# Editing an antibody Fv against a replication factor C C-terminal domain-containing protein

The starting design is an antibody Fv that sits, mainly through its heavy-chain loops, against the strands and a neighbouring helix of its target, a replication factor C C-terminal domain-containing protein. All structures and outcomes here are computed, with nothing measured in a lab.

Target: MQHDQFVTLVKSACEANTLPEALDILKNCEHEDVAEAAQSLTGQFKLAEIEGEQRIYHVSMQENDEGLEEEYVEWIMNVGDDVIKFVAWFFFDMFDMKQKDVYQAAGRTYQQPKRQ

Starting design: VH: QVQLVQSGAEVKKPGASVKVSCKGSGYDFKYSTIHWVRQAPGQRLEWIGEILTFSGETKYNQKFKGRVTLTVDISASTAYMELSSLRSEDTAVYYCARFIILAGGRIFTIWGQGTLVTVSS VL: DVVMTQSPLSLPVTPGEPASISCRSSQSLLSSSGNTQLNWYLQKPGQSPQLLIYGVSNRASGVPDRFSGSGSGTDFTLKISRVEAEDVGVYYCMQTLQFPFTFGQGTKVEIK

A model of the two together, with the target as the first chain:
């Protein structure tokens, strides 16, 4: 994906009003590798609210001590209503892009996660 | 085999700091939630806080706020707990634990072996 | 904070006999998802805690069926139908409804 195409896609996704809307933009974009990556999230990640805050959970199947598979859900990130934080995570995780570069493409300032 | 392996015992003087490591293996540490719990001699287990290894985000028990710092090094599959301004009442075994959500509940599925921190003059 | 209270704090038992441990929370542990966030851990001598029961009554994998959990609201019970020598240690109830997560005082089970 060329830089101009990346900037256009990131701006489009970050104009979403909700995290599911942003994900739908990525799933339906013209860039097949991005769309496939976004489709794969449906089975491996959940967006869910706890204590009034949206969170990303990783979902995996793991074998327990009895040799049976169980669905393990692990809380990996707080996103709240922050669409750019979700989009930055997506490109970082799926395409090994630095989160600051995604924020820059969206015209936003990147802040490191706070300790607390 | 899923494991959390902690650093060795520490002896510290009051006012010092201690940093305990917790190395995970046998699972994808990148997508992990690590909690820290301590047990002073003869006392109940006490929750210290959590860190989301992927984002580095933390939550702390207010009792320890300002003295505890949780960090992670994903490339080393290691979480760290640093406790500053140590007091004698901070003498305890410190545990890390992997936090998992199952369909029926929220659990600490695997615990580290524990790290004894002794604070004495 | 949610206060967790166990009884008894010491429980000497004869092998082969039942044991029962009570846990009470200062508020309901029912989450908005409909699950009750109450777990039981066993800490055997010289070991880290290990999960026995989660969500009131679900046995963790590899836990023998002589262990059972019950209760609702604020009152919970762990039962061991026939105590074995390997069951000695300190049993803790724990709530995961809200931060900070909190534990009961522990119940020391030992062979008399």
């Amino acid at each position: 994906m060329q830089h101009d195409q990346f900037v256009t896609l990131v701006k489009s996704a970050c104009e979403a009003n909700t995290l599911p809307e942003a994900l739908d933009i990525l799933k339906n974009c013209e860039h097949e590798d991005v769309a496939e990556a976004a489709q794969s999230l449906t089975g491996q990640f959940k967006l869910a609210e706890i204590e009034g805050e949206q969170r990303i959970y990783h979902v995996s199947m793991q074998e327990n001590d009895e040799g049976l598979e169980e669905e393990y859900v692990e809380w990996i990130m707080n996103v709240g209503d922050d669409v750019i934080k979700f989009v930055a995570w997506f490109f970082f995780d799926m395409f090994d892009m630095k989160q600051k570069d995604v924020y820059q493409a969206a015209g936003r300032t990147y802040q490191q996660p706070k300790r607390q | 085999q899923v494991q959390l392996v902690q650093s060795g015992a520490e002896v510290k003087k009051p006012g010092a700091s201690v940093k305990v490591s917790c190395k995970g293996s046998g699972y994808d540490f990148k997508y992990s939630t690590i909690h820290w719990v301590r047990q002073a001699p003869g006392q109940r287990l006490e929750w210290i806080g959590e860190i989301l290894t992927f984002s580095g985000e933390t939550k702390y028990n207010q009792k320890f706020k300002g003295r505890v710092t949780l960090t992670v090094d994903i490339s080393a599959s290691t979480a760290y707990m640093e406790l500053s301004s140590l007091r004698s009442e901070d003498t305890a075994v410190y545990y890390c634990a992997r936090f998992i959500i199952l369909a029926g509940g929220r659990i600490f599925t695997i615990w580290g072996q524990g790290t004894l921190v002794t604070v004495s003059s | 904070d949610v206060v967790m209270t166990q009884s008894p704090l010491s429980l000497p038992v004869t092998p082969g006999e039942p044991a029962s441990i009570s846990c009470r929370s200062s508020q309901s542990l029912l989450s908005s998802s409909g699950n009750t966030q109450l777990n039981w851990y066993l800490q055997k001598p010289g070991q880290s805690p290990q999960l026995l029961i989660y969500g009131v009554s679900n046995r963790a994998s590899g836990v023998p069926d002589r262990f059972s959990g019950s209760g609702s609201g604020t009152d919970f019970t762990l039962k061991i139908s026939r105590v074995e020598a390997e069951d000695v240690g300190v049993y803790y109830c724990m709530q995961t409804l809200q931060f900070p997560f909190t534990f009961g005082q522990g119940t020391k089970v030992e062979i008399k």

Binder residues are marked heavy or light, and numbering runs sequentially along each chain rather than following an antibody scheme.

CDR-H3 lies along target Tyr72 to Glu74, where heavy Ile101 pairs backbone to backbone with target Val73. CDR-H1 and CDR-H2 cover target Trp75 to Met77 and reach the helix around target Trp89. The light chain contributes less, through light Ser61 and light Phe99. Each round is compared with the reference, the best design so far, which is initially this one.

## Round 1: heavy Phe99Leu and heavy Leu102His

With heavy Phe99Leu and heavy Leu102His, computed binding goes down. In the reference, heavy Phe99 grazes target Glu74 and heavy Leu102 rests against target Tyr72. The variant cannot be placed reliably. Polar histidine may suit that ring less well, but either edit could be responsible.

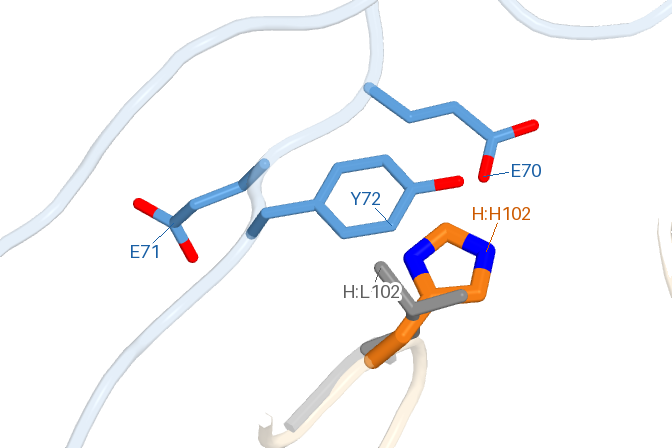
Heavy Leu102His near target Glu70, Glu71 and Tyr72, with the old side chain gray, the new one orange and target residues blue. These views use one predicted model apiece and draw its polar contacts as dashes; the discussion ignores those that don't recur across predictions.

## Round 2: heavy Glu50Ile and light Ser61Arg

Pairing heavy Glu50Ile with light Ser61Arg sends computed binding down. Heavy Glu50 lies against target Trp75, while light Ser61 meets target Asn64 and hydrogen-bonds to the backbone of target Asp65. The new pose is uncertain, so the contacts cannot show whether the lost charge or the added bulk matters.

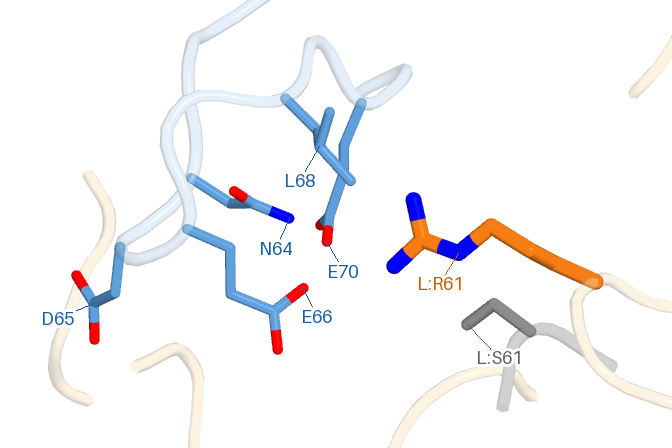
Light Ser61Arg beside target Asn64, Asp65 and Glu66.

## Round 3: heavy Phe54Lys and heavy Ile101Lys

Computed binding drops with heavy Phe54Lys and heavy Ile101Lys. Heavy Phe54 nestles among target Ile76, Trp89 and Phe92, and heavy Ile101 touches target Tyr57 and Val73. No dependable pose emerges. Putting charge on these largely nonpolar surfaces is probably costly, though the edits are not separated.

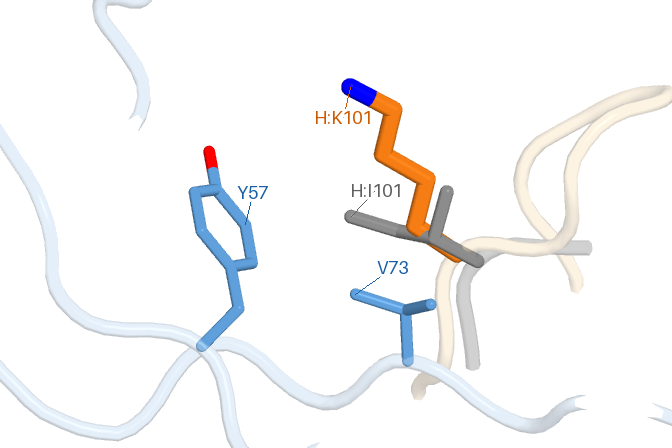
Heavy Ile101Lys near target Tyr57 and Val73, with the variant laid onto the earlier design's pose.

## Round 4: heavy Glu57Tyr

Heavy Glu57Tyr takes computed binding down. The glutamate forms a salt bridge with target Lys85 and a hydrogen bond to the backbone of target Asn78. Neutral tyrosine cannot keep the bridge, which may matter in this background, but its own placement is unclear.

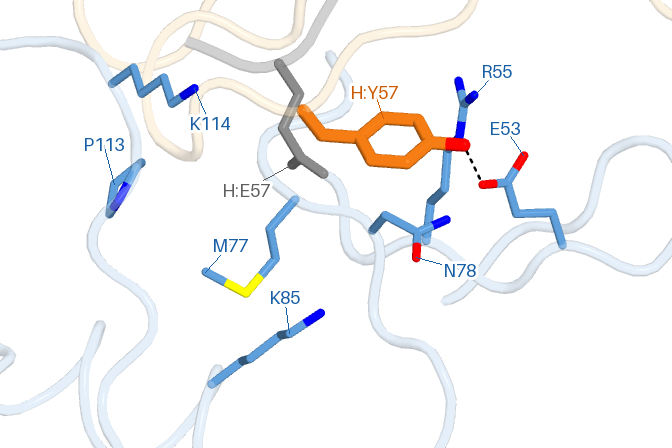
Heavy Glu57Tyr with target Glu53, Asn78 and Lys85.

## Round 5: heavy Thr33Asp

Heavy Thr33Asp leaves computed binding about level, and the reference stays. Threonine hydrogen-bonds to the backbone of target Trp75, whereas aspartate only brushes target Glu74 and Trp75. That bond therefore seems dispensable when the replacement is similarly small.

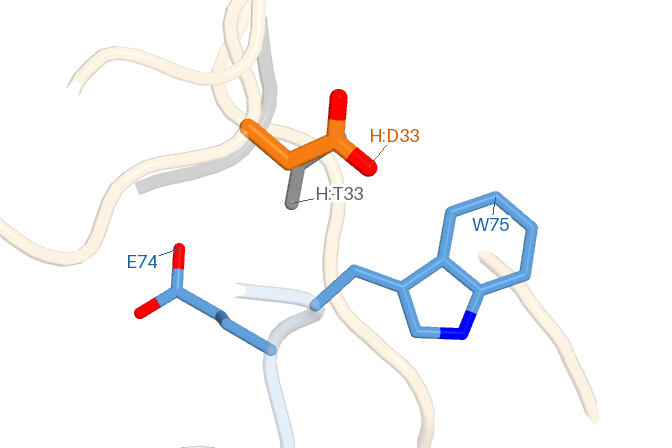
Heavy Thr33Asp beside target Glu74 and Trp75.

## Round 6: heavy Ile100Leu

After heavy Ile100Leu, computed binding goes down. Isoleucine fits against target Tyr72 and Glu74, and the leucine variant has no trustworthy pose. These side chains are the same size but branch differently, so shape probably matters here.

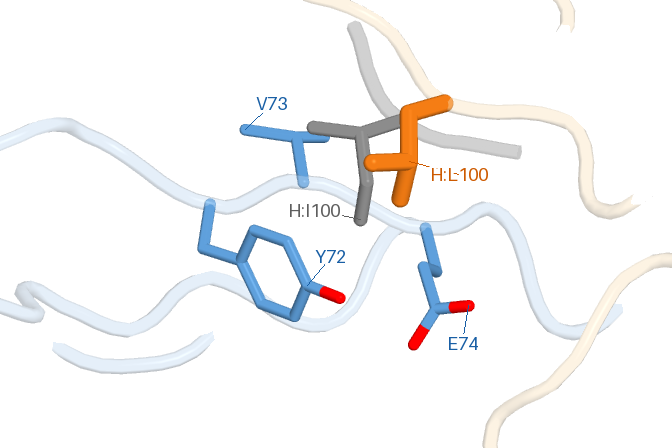
Heavy Ile100Leu against target Tyr72, Val73 and Glu74.

## Round 7: heavy Glu50Ser

Computed binding falls sharply with heavy Glu50Ser. Glutamate reaches target Trp75, and serine may be too short to do so. The lost charge could also count, but the variant's position is too uncertain to tell.

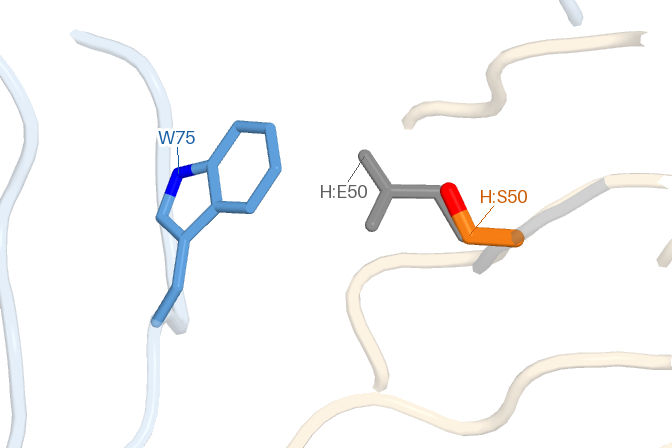
Heavy Glu50Ser near target Trp75, with the variant laid onto the earlier design's pose.

## Round 8: heavy Glu57Leu

Heavy Glu57Leu brings computed binding down. Leucine's side chain offers no polar group to target Lys85 or Asn78, the glutamate's partners. Although the new pose is unreliable, this suggests that hydrocarbon alone is a poor substitute here.

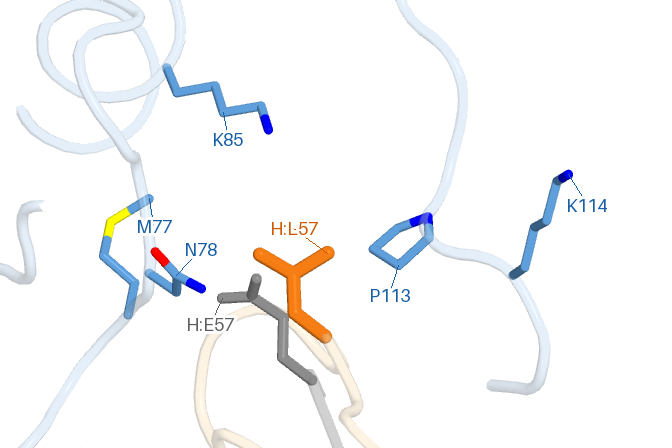
Heavy Glu57Leu with target Met77, Asn78 and Lys85.

## Round 9: heavy Thr33Trp and heavy Ser55Val

Together, heavy Thr33Trp and heavy Ser55Val drive computed binding far down. Heavy Thr33 sits close to the backbone of target Trp75, and heavy Ser55 touches target Met77. Tryptophan may crowd the strand, but there is no firm pose to confirm it, and valine may contribute.

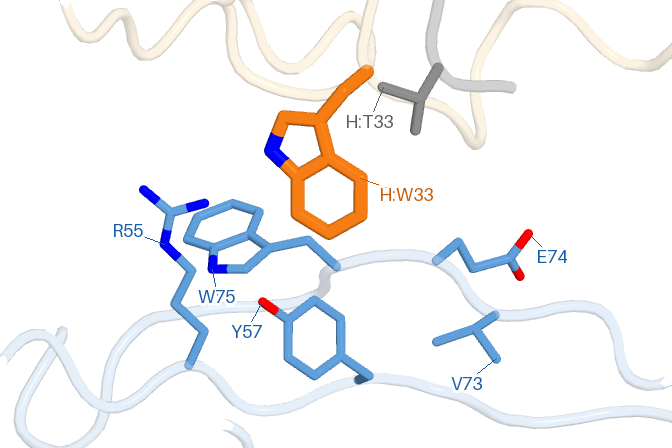
Heavy Thr33Trp near target Val73, Glu74 and Trp75.

## Round 10: heavy Thr58Val and light Ser61Val

Computed binding goes down with heavy Thr58Val and light Ser61Val. The original residues hydrogen-bond to the target backbone at Gln116 and Asp65, respectively. Valine lacks their hydroxyl, a plausible cost at either site, though the variant's contacts remain unresolved.

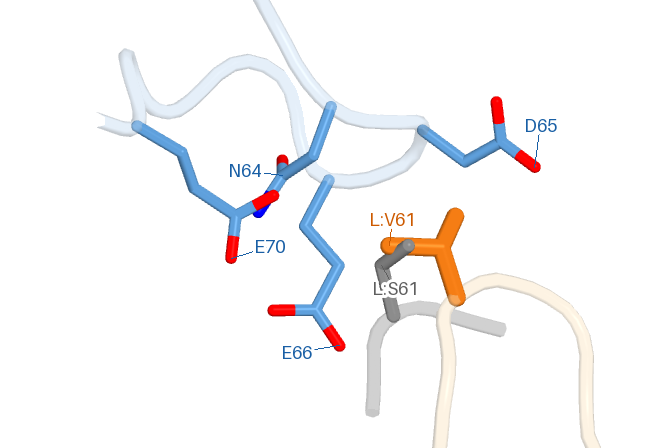
Light Ser61Val beside target Asn64, Asp65 and Glu66.

## Round 11: heavy Tyr31Phe and heavy Ile100Val

With heavy Tyr31Phe and heavy Ile100Val, computed binding goes up, and both edits enter the reference. Heavy Phe31 keeps contact with target His58 and Ile76 but loses target Phe45 and the hydrogen bond to target Asp93. Heavy Val100 still meets target Tyr72 and Glu74. Nearby, heavy Phe54 trades target Asp93 for Met77.

A plain ring may suit this mostly nonpolar patch, and valine keeps isoleucine's branching near the backbone with less bulk. Neither edit can take the credit alone.

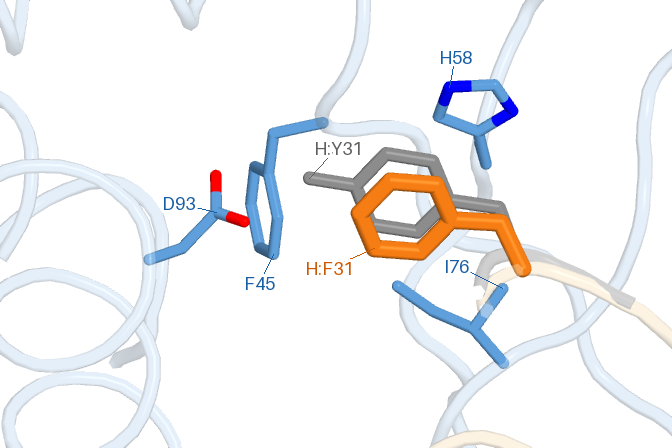
Heavy Tyr31Phe among target Phe45, His58, Ile76 and Asp93.

## Round 12: heavy Glu57Tyr

On this reference, heavy Glu57Tyr sends computed binding up and is carried forward. The salt bridge to target Lys85 disappears, but tyrosine hydrogen-bonds to target Glu53 and Asn78. Heavy Lys30 and heavy Phe31 now reach target Trp89, and the latter regains target Phe45.

The same edit lowers computed binding in round 4, so its effect depends on the round 11 pair. Those edits may seat the loops in a way that accommodates tyrosine.

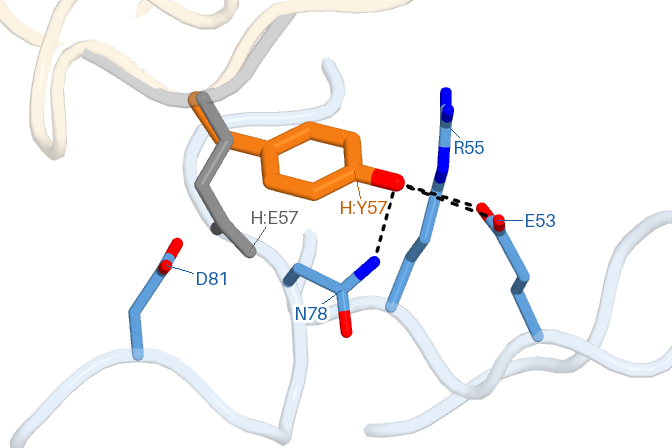
Heavy Glu57Tyr near target Glu53, Arg55, Asn78 and Asp81, with the old binder laid onto the new pose.

## Round 13: heavy Leu102Ile and light Ser61Met

Heavy Leu102Ile plus light Ser61Met pulls computed binding steeply down. Heavy Ile102 keeps target Tyr72 but loses Glu70, and light Met61 keeps target Glu66 but loses Asn64. The binder shifts, and heavy Arg98 no longer hydrogen-bonds to target Gln62. The longer methionine may fit poorly against the target loop, though its effect is not isolated.

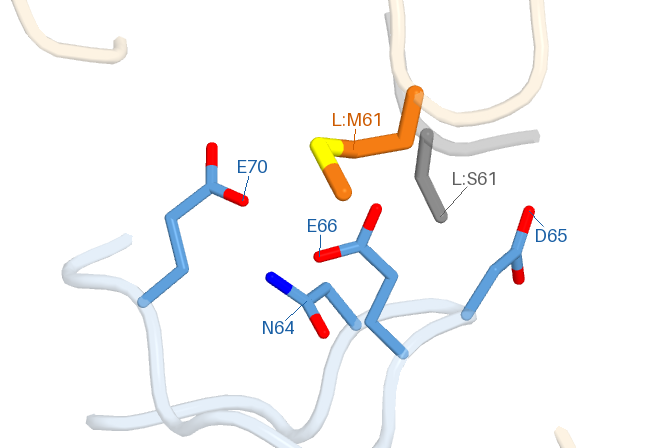
Light Ser61Met beside target Asn64, Asp65, Glu66 and Glu70.

## Round 14: heavy Val100Ile and heavy Leu102Ile

Computed binding goes far down with heavy Val100Ile and heavy Leu102Ile. Both positions touch target Tyr72 in the reference. Two isoleucines might crowd that ring, but without a credible pose this remains conjecture.

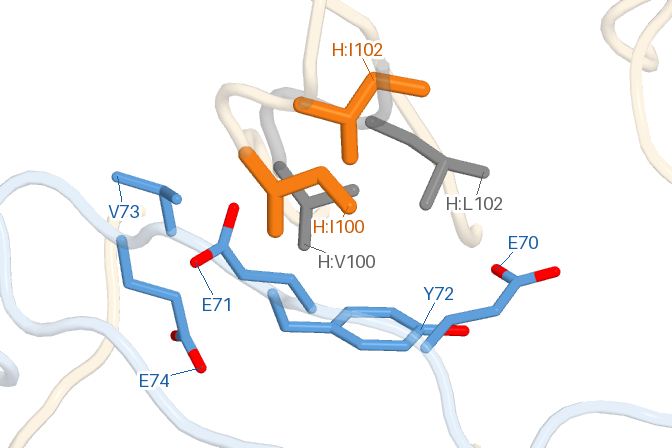
Heavy Val100Ile and heavy Leu102Ile along target Glu70 to Glu74.

## Round 15: heavy Lys59Tyr and heavy Arg98Tyr

Under heavy Lys59Tyr and heavy Arg98Tyr, computed binding drops a long way. In the reference, salt bridges join heavy Lys59 to target Glu53 and heavy Arg98 to target Glu74. The variant's placement is uncertain, but losing positive charge opposite these acids is a likely cost of one or both edits.

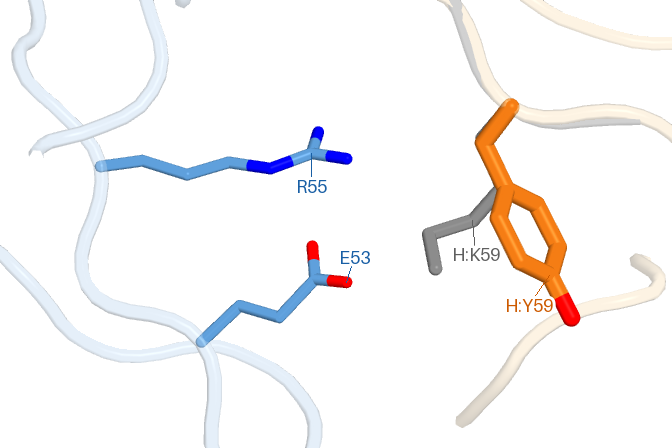
Heavy Lys59Tyr near target Glu53 and Arg55, with the variant laid onto the earlier design's pose.

## Round 16: heavy Leu102Ile and light Phe99Tyr

Combining heavy Leu102Ile with light Phe99Tyr moves computed binding up, and both are kept. Heavy Ile102 again holds target Tyr72 and loses Glu70. Light Phe99 contacts target Ile50, Glu51 and Arg55, whereas the tyrosine only skims target Arg55 and Trp75, so local contacts do not explain the gain.

Elsewhere, heavy Arg106 gains a salt bridge to target Glu51, heavy Ser55 bonds to the backbone of target Ile76, and heavy Tyr57 meets target Trp75. These may outweigh losses such as the bridge from heavy Glu50 to target Arg55. Heavy Leu102Ile also features in both steep drops of rounds 13 and 14, so its partner edit appears to matter.

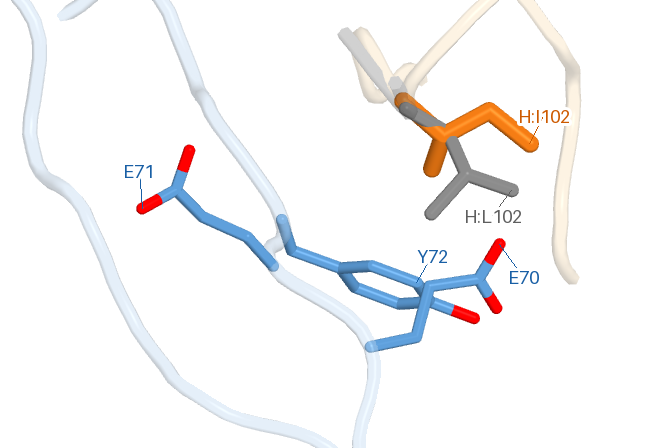
Heavy Leu102Ile beside target Glu70, Glu71 and Tyr72.

## The resulting design

The round 16 design is the best overall, carrying heavy Tyr31Phe, Glu57Tyr, Ile100Val and Leu102Ile, plus light Phe99Tyr. Its computed binding is far above the start's, and its interface is confidently predicted.

Final design: VH: QVQLVQSGAEVKKPGASVKVSCKGSGYDFKFSTIHWVRQAPGQRLEWIGEILTFSGYTKYNQKFKGRVTLTVDISASTAYMELSSLRSEDTAVYYCARFVIIAGGRIFTIWGQGTLVTVSS VL: DVVMTQSPLSLPVTPGEPASISCRSSQSLLSSSGNTQLNWYLQKPGQSPQLLIYGVSNRASGVPDRFSGSGSGTDFTLKISRVEAEDVGVYYCMQTLQYPFTFGQGTKVEIK

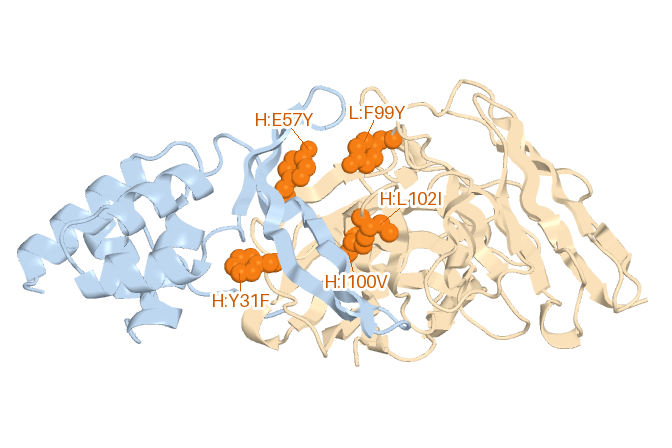
The final complex, with the target pale blue, the binder pale orange and side chains that differ from the start as orange spheres.

## What this target wants from a binder

The predictions favor nonpolar cover along target Tyr72 to Met77 and out to Trp89. It comes from rings at heavy 31 and 54 and branched aliphatic side chains at heavy 52 and 100 to 102, with backbone pairing at heavy 55 and 101. Arginines at heavy 98 and 106 complement target Glu74 and Glu51. The predictions also favor glutamate at heavy 50, a small residue at heavy 33, and tyrosine at heavy 57 once heavy Phe31 and Val100 are present.

On the starting background, they argue against serine at heavy 50 and leucine at heavy 57 or 100. Paired edits give less certain warnings against lysine at heavy 54 and 101, tryptophan at heavy 33, removing the positive charges at heavy 59 and 98, isoleucine at both heavy 100 and 102, and replacing light Ser61.